Interviewer: What is the target, and where does the binder sit?

Designer: It is an MqsR family toxin from a type II toxin-antitoxin system in Gemmatimonadota. The binder, a nanobody, is modelled against an acidic loop and the helices flanking it, with another loop and strand residues nearby. All structures and binding effects here are computed estimates that experiments would have to confirm.

Interviewer: The target sequence is: MGLRDVRVLLVDALESGRYQHQARQAQSEKNLLATEEISAAEVVALLHRCRGSEYSTSPLHFDPATTCHVFRPVQRGERWYIKAYFLSNDAVFISVHRAEH

The starting nanobody is: EVQLVESGGGVVQPGGSLRLSCAASGFTFGFGLMYWYRQAAGIERELIASIFYLGTANYADSVKGRFTISRDNSENTMYLQMNSLRAEDTGLYYCVKRNAVGYVGGRPEFIYHWGQGTLVTVSS

In silico complex, binder last:
């Protein structure tokens, strides 16, 4: 499953409210969607800007059989970092923030 | 510590315009969701506009089409352009920032930081 297919699933999850956040993030800089500092619609816009070379996957640290999807789109000169995986029918967001590198 | 300072209030005739500014400082990670509230005498504070980090804005019906919220993230400044002002727009205008302070049951808990306000008077 590639960028195009994963993006469709994440966008659908965001637009339908079928998403949640990985727990225990007290600071807002790691997940601005969880703190509601960025809107779901703004994340959808970021995902649509993501080019194929800016998409990758990695194993989830505490469950390596689960695939994390990583998006590094650029919006007006700022690189973003979006990391999520799927749990049943929901998207689970780990990170939504500006990338430092 | 977060500090919010409003400016640009004043006296204006009906139909006139004003531009409010909110200078924000004392934050460590930039400001995300920001708000404008107002309070007329004898009335509860009213949320009139909000803006997300990337510029998505929402407005109360009472100001929609007349007011425009905007932000300059590089200057840590939020603005409210107020056009077609009416007597009912008279009040104290507050810049507000919400911060998440924790999670309960997977939901964020919030606290709010308020500026001191800038007075807008619309009168003939």
């Amino acid at each position: 499953m590639g960028l195009r297919d994963v993006r469709v699933l994440l966008v659908d999850a965001l637009e339908s409210g079928r998403y949640q956040h990985q727990a225990r993030q007290a600071q807002s800089e790691k997940n601005l969607l969880a703190t509601e500092e960025i809107s779901a619609a703004e994340v959808v816009a970021l995902l649509h800007r993501c080019r194929g070379s800016e998409y990758s996957t990695s194993p989830l640290h505490f469950d390596p059989a689960t695939t994390c999807h990583v998006f590094r789109p650029v919006q007006r000169g700022e690189r973003w970092y979006i990391k999520a995986y799927f749990l049943s029918n929901d998207a689970v967001f780990i990170s939504v923030h500006r990338a430092e590198h | 510590e977060v500090q919010l300072v409003e400016s640009g209030g004043g006296v204006v005739q009906p139909g006139g315009s004003l531009r409010l500014s909110c200078a924000a400082s004392g934050f460590t990670f930039g400001f995300g969701l920001m708000y404008w509230y107002r309070q007329a005498a004898g009335i509860e504070r009213e949320l009139i506009a909000s803006i997300f980090y990337l510029g998505t804005a929402n407005y109360a019906d009472s100001v929609k089409g007349r007011f425009t919220i905007s932000r300059d993230n590089s200057e840590n400044t939020m603005y409210l352009q107020m056009n077609s002002l009416r007597a009912e727009d008279t009040g104290l205008y507050y810049c507000v920032k919400r911060n998440a302070v924790g999670y309960v049951g997977g939901r964020p808990e919030f606290i709010y930081h308020w500026g001191q306000g800038t007075l807008v008077t619309v009168s003939s």

Each design is compared with the parent sequence, meaning the best one so far. Is there any binding benefit from p.Gly55Gln?

Designer: None. It's a large predicted liability. Binder Gly55, in the CDR2 loop, hydrogen bonds through its backbone to target Glu42. With glutamine, no reliable binding arrangement emerges. Perhaps that close approach needs glycine's small size or flexibility.

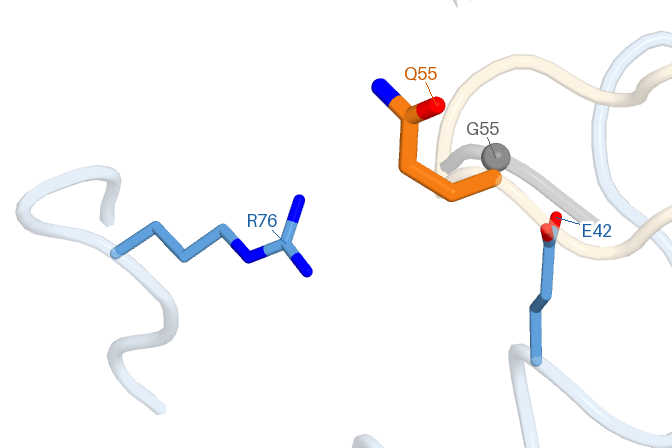
The p.Gly55Gln change beside target Glu42 and Arg76, with old side chains gray, new ones orange and target residues blue. Each close-up shows one of several predicted models, with close polar atoms joined by dashes; the description keeps to bonds found in a majority of the models.

Interviewer: Assuming p.Phe52Leu were built, would it beat the parent sequence?

Designer: Probably not; it's predicted to fall far short. Binder Phe52, also in CDR2, rests against the target's loop at Glu36, Ile38 and Ser39. Leucine is hydrophobic too but lacks the broad, flat ring, which may be why this design can't be placed with confidence.

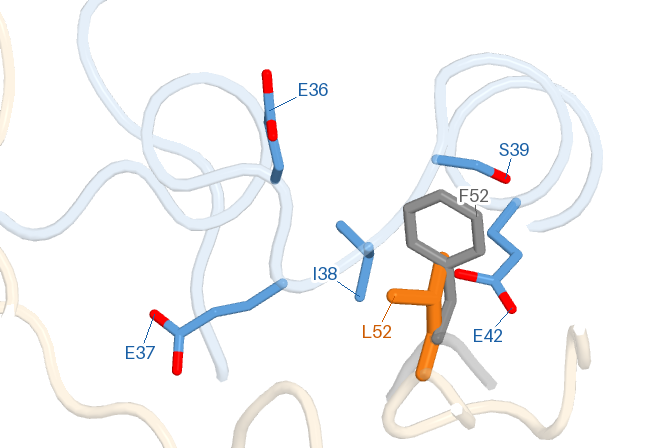
The p.Phe52Leu change beside target Glu36, Ile38 and Ser39.

Interviewer: Is binding better after p.Thr56Lys, or not?

Designer: It's predicted to be worse. Threonine at this CDR2 position lies against target Glu42 and hydrogen bonds to it through both backbone and side chain. Lysine might seem a natural partner for glutamate, yet the docking becomes uncertain. A long, flexible chain probably can't reproduce that short-range geometry.

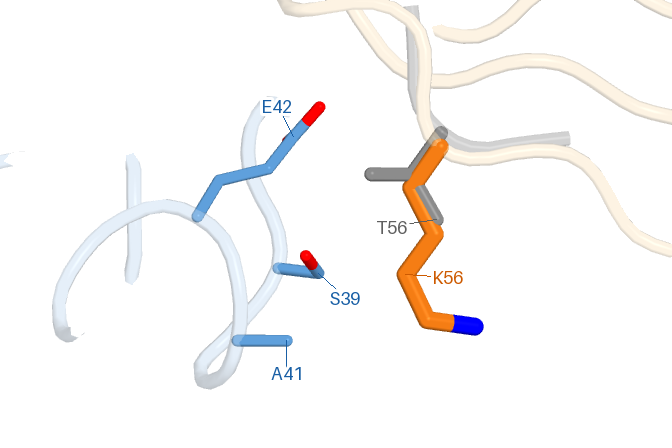
The p.Thr56Lys change near target Ser39, Ala41 and Glu42.

Interviewer: Any benefit from p.Phe110Tyr?

Designer: Yes, a predicted benefit, and it's carried forward. Binder Phe110, in CDR3, only grazes target Thr35. Tyrosine settles against that residue and hydrogen bonds to its backbone. The added hydroxyl appears to turn a marginal contact into a useful one while preserving the ring.

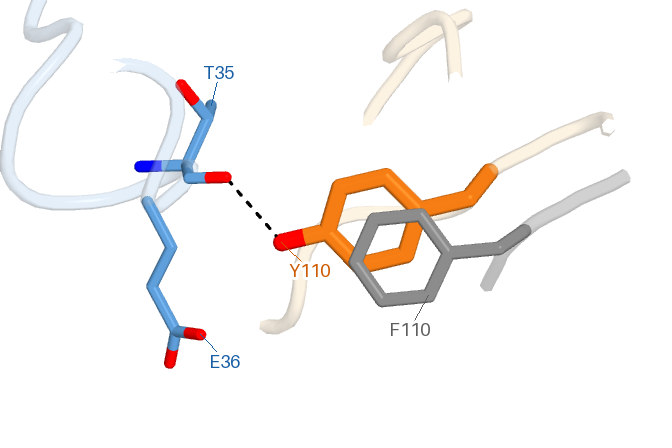
The p.Phe110Tyr change near target Thr35 and Glu36, with the old binder laid onto the new pose.

Interviewer: Would a p.Leu54Asn variant outdo this new parent sequence?

Designer: Probably not; it's expected to bind far less well. Binder Leu54, in CDR2, nestles against target Glu42, Leu46 and Trp80, and its backbone bonds to that glutamate. Asparagine gives no convincing complex. It's similar in size but polar, likely a poor match for this largely hydrophobic patch.

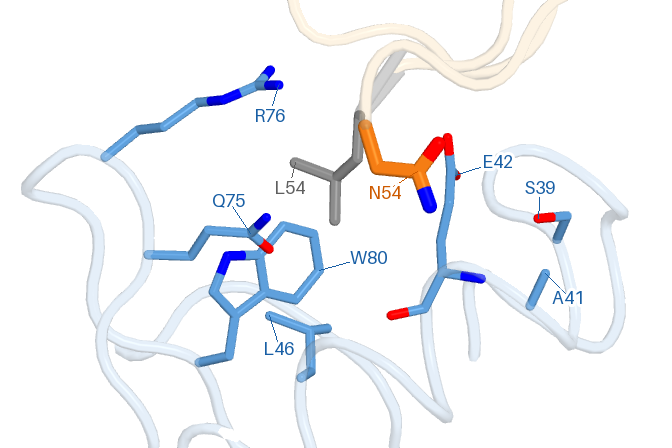
The p.Leu54Asn variant laid onto the earlier pose, near target Glu42, Leu46 and Trp80.

Interviewer: Does p.Phe52Met improve binding, or not?

Designer: No, the prediction is far worse. In this parent sequence the binder's ring spans target Glu36, Ile38, Ser39 and Glu42, whereas the methionine design has no dependable placement. A flexible hydrophobic chain seems unable to stand in for a rigid aromatic face.

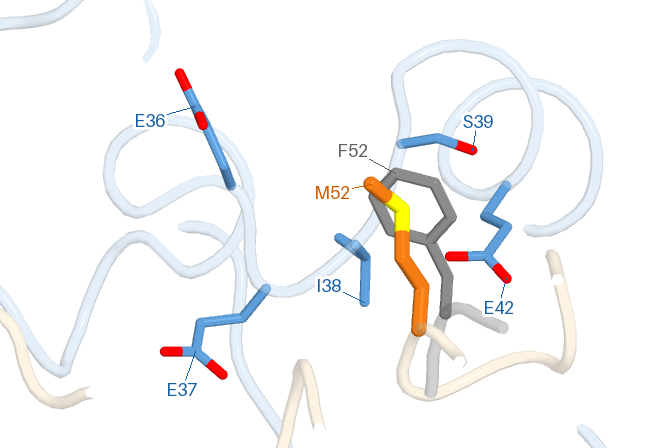
The p.Phe52Met change beside target Glu36, Ile38, Ser39 and Glu42.

Interviewer: Is anything gained from p.Phe52Asn/p.Thr56Ala/p.Ala100His?

Designer: Nothing. It's a major predicted liability, with no trustworthy fit. The binder gives up the ring against the target's loop and the hydroxyl that bonds to target Glu42. It also adds bulk in CDR3, where its Ala100 meets target Thr35. The blame can't be divided among the three.

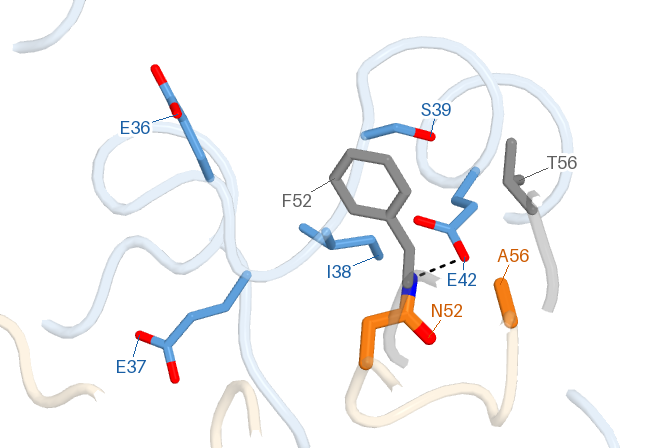
The p.Phe52Asn/p.Thr56Ala changes near target Glu36, Ile38, Ser39 and Glu42.

Interviewer: If p.Leu54Ile were made, would it bind better than the parent sequence?

Designer: Probably not; it falls far behind in the prediction. Leucine's contacts with target Glu42, Leu46 and Trp80 give way to an unresolved interface. Isoleucine has the same atoms but branches nearer the backbone, suggesting that shape matters here as well as hydrophobicity.

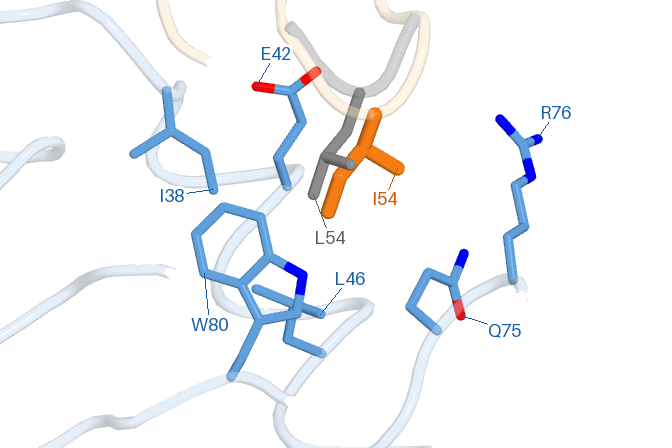
The p.Leu54Ile change among target Ile38, Glu42, Leu46 and Trp80.

Interviewer: Is binding better after p.Arg98Leu?

Designer: No, it's computed to be much worse. The binder's Arg98, in CDR3, hydrogen bonds to the backbone of target Thr35 and Glu36. Leucine's side chain can't donate such bonds, and no clear binding mode remains. Losing a positive charge beside an acidic loop may also hurt.

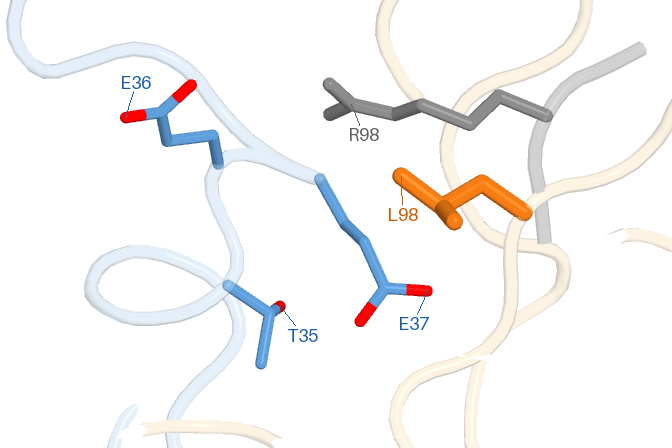
The binder's p.Arg98Leu change beside target Thr35, Glu36 and Glu37.

Interviewer: Any binding benefit from p.Phe31Leu/p.Phe52Val/p.Tyr103Ile?

Designer: None. The predicted loss is large, and the docking is doubtful. Three binder rings go at once: Phe31 in CDR1, which touches target Leu32 and the target's own Arg98; Phe52 on the acidic loop; and Tyr103 in CDR3, against target Gln27. The earlier single changes make position 52 a suspect, but this design doesn't isolate it.

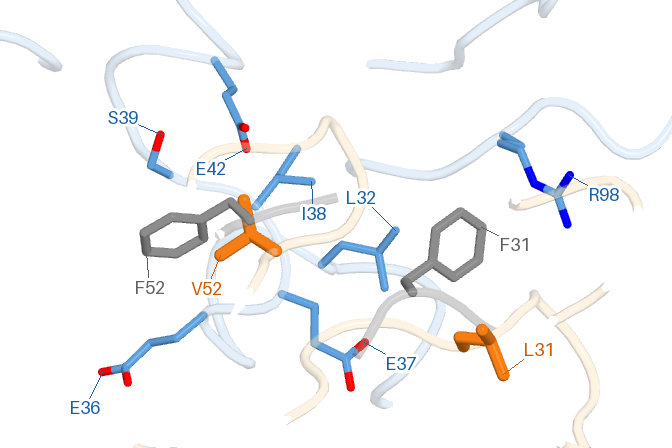
The p.Phe31Leu/p.Phe52Val changes near target Leu32, Ile38, Ser39 and Arg98.

Interviewer: Would p.Phe52Thr, if built, beat the parent sequence?

Designer: Probably not; it's expected to be far weaker. The ring's packing across target Glu36, Ile38, Ser39 and Glu42 is replaced by no credible arrangement. Small, branched threonine presumably can't cover that surface.

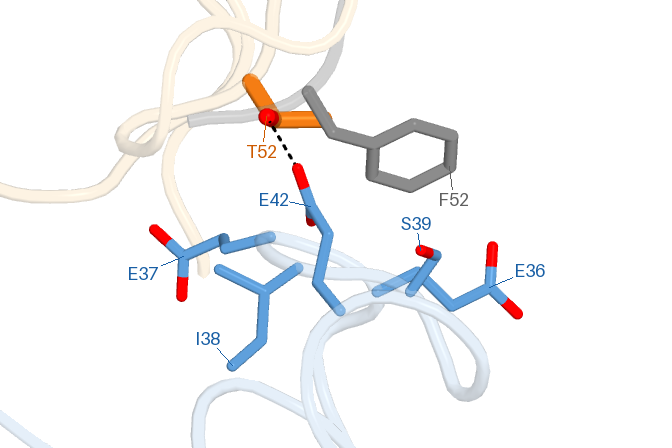
The p.Phe52Thr change beside target Glu36, Ile38, Ser39 and Glu42.

Interviewer: Is binding better after p.Tyr103Ile alone, or not?

Designer: Better, yes, by prediction, and this becomes the parent sequence. Tyrosine touches target Gln27, while isoleucine lies against target Thr35. Elsewhere, binder Phe52 loses contact with target Glu36, binder Tyr53 loses its backbone bond to target Glu37, and binder Arg98 loses its bond to target Thr35. So the contacts don't readily explain the gain. It does suggest that the other two changes account for the poor showing of the triple containing it.

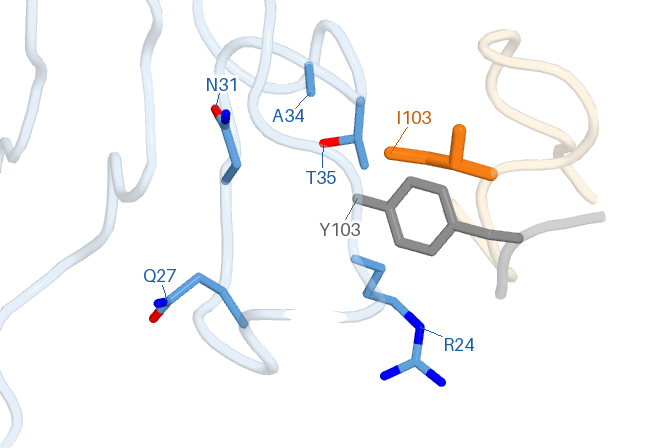
The p.Tyr103Ile change near target Gln27, Ala34 and Thr35.

Interviewer: Does p.Thr56Asp/p.Ile103Phe/p.Tyr110His bring any benefit?

Designer: Yes, a predicted benefit, and all three are kept. Binder Asp56 retains the packing and backbone bond with target Glu42, but its side chain bonds to target Ser39 instead. Binder Phe103 covers target Ala34 as well as Thr35. Binder His110 keeps the bond to the target's Thr35 backbone while its packing shifts to Glu36. That target glutamate also gains a salt bridge with binder Arg98 and contact with binder Pro108. No single change can take the credit, though an acidic side chain appears tolerable beside this acidic surface.

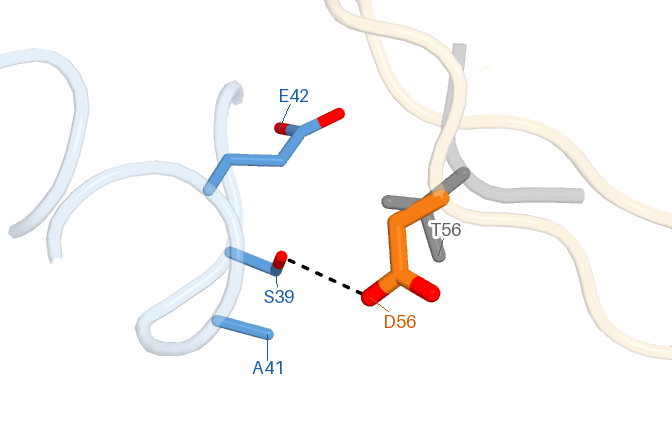
The p.Thr56Asp change beside target Ser39, Ala41 and Glu42.

Interviewer: Assuming p.Leu54His/p.Ala100Tyr/p.His110Asn were built, would it come out ahead?

Designer: Probably not; it's predicted to trail badly, with no settled position on the target. A polar ring replaces the leucine against target Leu46 and Trp80, a bulky one replaces the alanine against target Thr35 and Glu37, and the histidine bonding to the target's backbone is gone. Any of these could contribute.

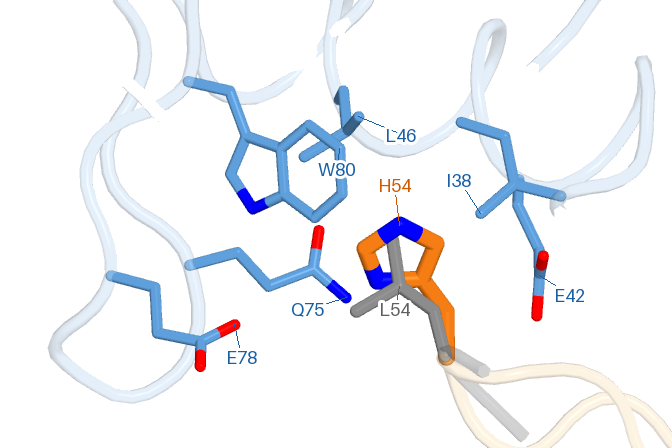
The p.Leu54His change laid onto the earlier pose, near target Glu42, Leu46 and Trp80.

Interviewer: Does binding improve with p.Asp56His?

Designer: No, it's modelled as far worse. Aspartate links the binder to target Ser39 and Glu42, while histidine leaves the complex undetermined. Taken with lysine, this suggests the position suits a short hydrogen-bonding side chain.

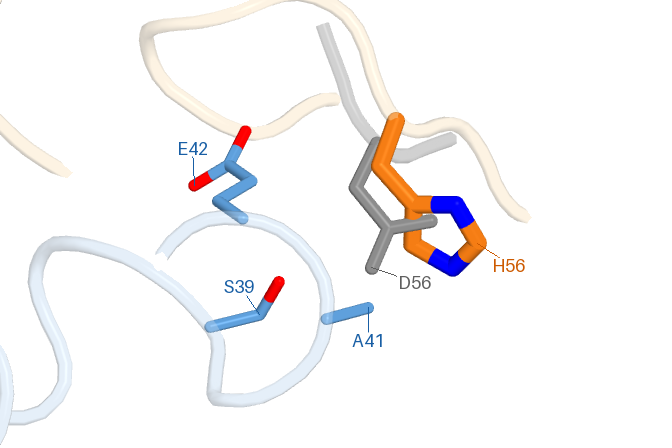
The p.Asp56His variant laid onto the earlier pose, beside target Ser39, Ala41 and Glu42.

Interviewer: Any benefit from p.Phe52Ser?

Designer: None. It's a severe predicted liability. The binder's ring now lies across target Glu37, Ile38, Ser39 and Glu42, and serine yields no reliable docking. A small hydroxyl group apparently can't make up for so much lost packing.

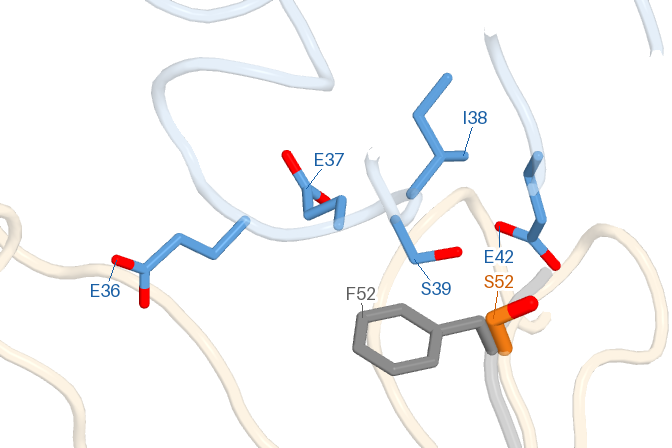
The p.Phe52Ser variant laid onto the earlier pose, beside target Glu37, Ile38, Ser39 and Glu42.

Interviewer: Would a nanobody with p.Leu33Pro beat the parent sequence?

Designer: Most likely, yes; predicted binding improves, so proline stays. Binder Leu33, in CDR1, has no consistent target contact, and proline merely brushes target Glu36 and Glu37. Binder Tyr53 gains a hydrogen bond to target Arg98, while binder Arg98 loses its salt bridge to target Glu36. Proline restricts the backbone and may help position the neighbouring loops, but the contacts alone don't settle it.

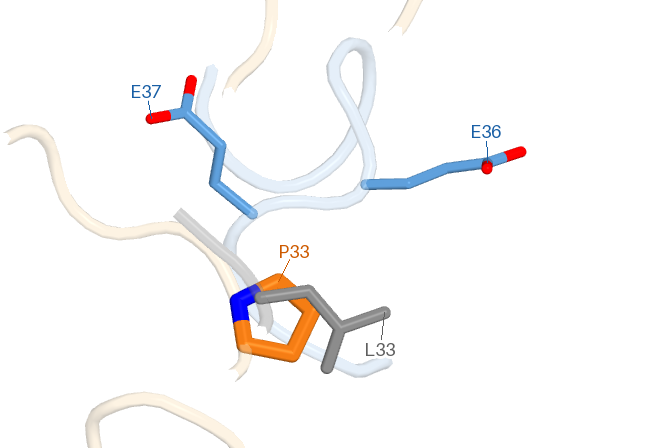
The p.Leu33Pro change near target Glu36 and Glu37.

Interviewer: Is binding better after p.Leu54Phe, or not?

Designer: It's worse in the prediction. Phenylalanine keeps leucine's backbone bonds to target Glu42 and Arg76 and its packing with target Glu42, Leu46 and Trp80. It even reaches target Ile38 and Gln75, so lost contacts don't explain the result. The larger ring may simply fit less comfortably.

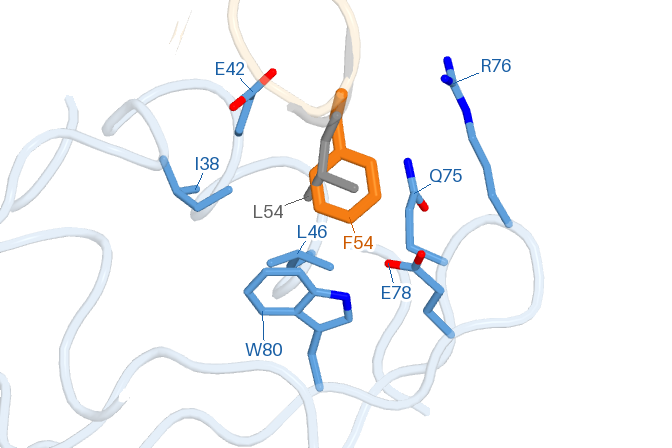
The p.Leu54Phe change among target Ile38, Glu42, Leu46, Gln75 and Trp80.

Interviewer: Is there any binding benefit from p.Phe103Leu?

Designer: No benefit and no real harm are predicted, so the parent sequence stands. Leucine still meets target Thr35 but no longer reaches Ala34, suggesting that this extra contact counts for little.

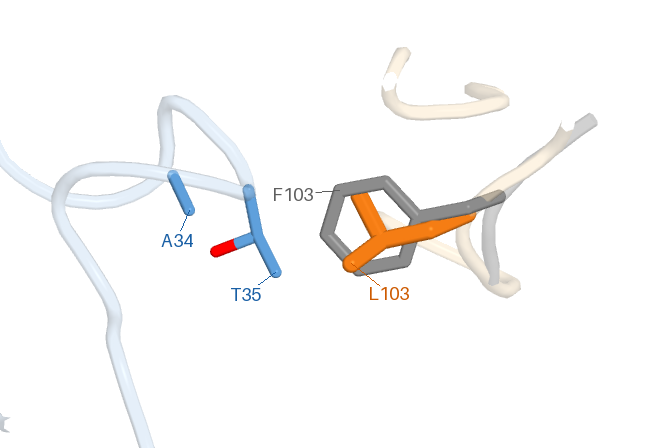
The p.Phe103Leu change beside target Ala34 and Thr35.

Interviewer: Which design is best overall?

Designer: The one carrying p.Leu33Pro/p.Thr56Asp/p.Tyr103Phe/p.Phe110His relative to the start. It's predicted to bind far better than the starting nanobody, with a confidently modelled interface.

Its sequence is: EVQLVESGGGVVQPGGSLRLSCAASGFTFGFGPMYWYRQAAGIERELIASIFYLGDANYADSVKGRFTISRDNSENTMYLQMNSLRAEDTGLYYCVKRNAVGFVGGRPEHIYHWGQGTLVTVSS

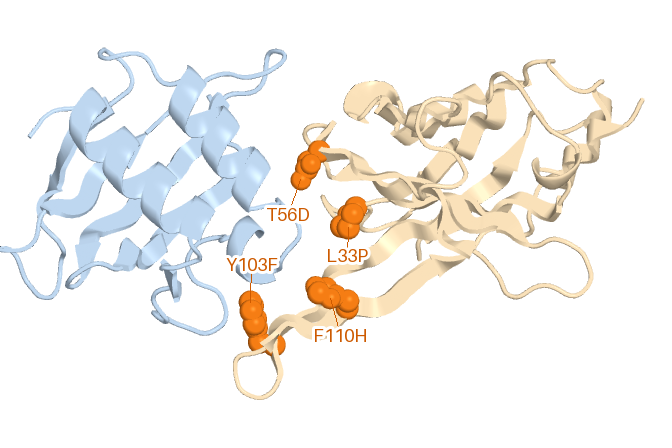
The whole final complex, with the target pale blue, the binder pale orange and side chains that differ from the start as orange spheres.

Interviewer: So what does this target want from a binder?

Designer: The predictions favor a closely fitted CDR2. That means the binder's Phe52 ring across the target's acidic loop, its Leu54 against target Leu46 and Trp80, and its Gly55 followed by a short hydrogen-bonding residue, aspartate or threonine. The backbone of binder positions 54 to 56 holds target Glu42. Alongside, binder Phe31 and Tyr53 meet target Trp80 and Arg98, though neither is varied alone.

In CDR3, they favor binder Arg98 and a hydrogen-bonding ring at 110, tyrosine or histidine, to engage the target's backbone around Thr35 and Glu36. Binder position 103 is more forgiving, accepting hydrophobic side chains against target Thr35. Alanine remains at binder position 100, whose replacements appear only in combinations, and proline is preferred to leucine at 33 in CDR1.

They argue against removing the binder's ring at 52, altering the shape or polarity of Leu54, putting large side chains at 55 or 56, or trading its Arg98 for a hydrophobic residue. Even on this acidic site, adding positive charge seems no substitute for fit.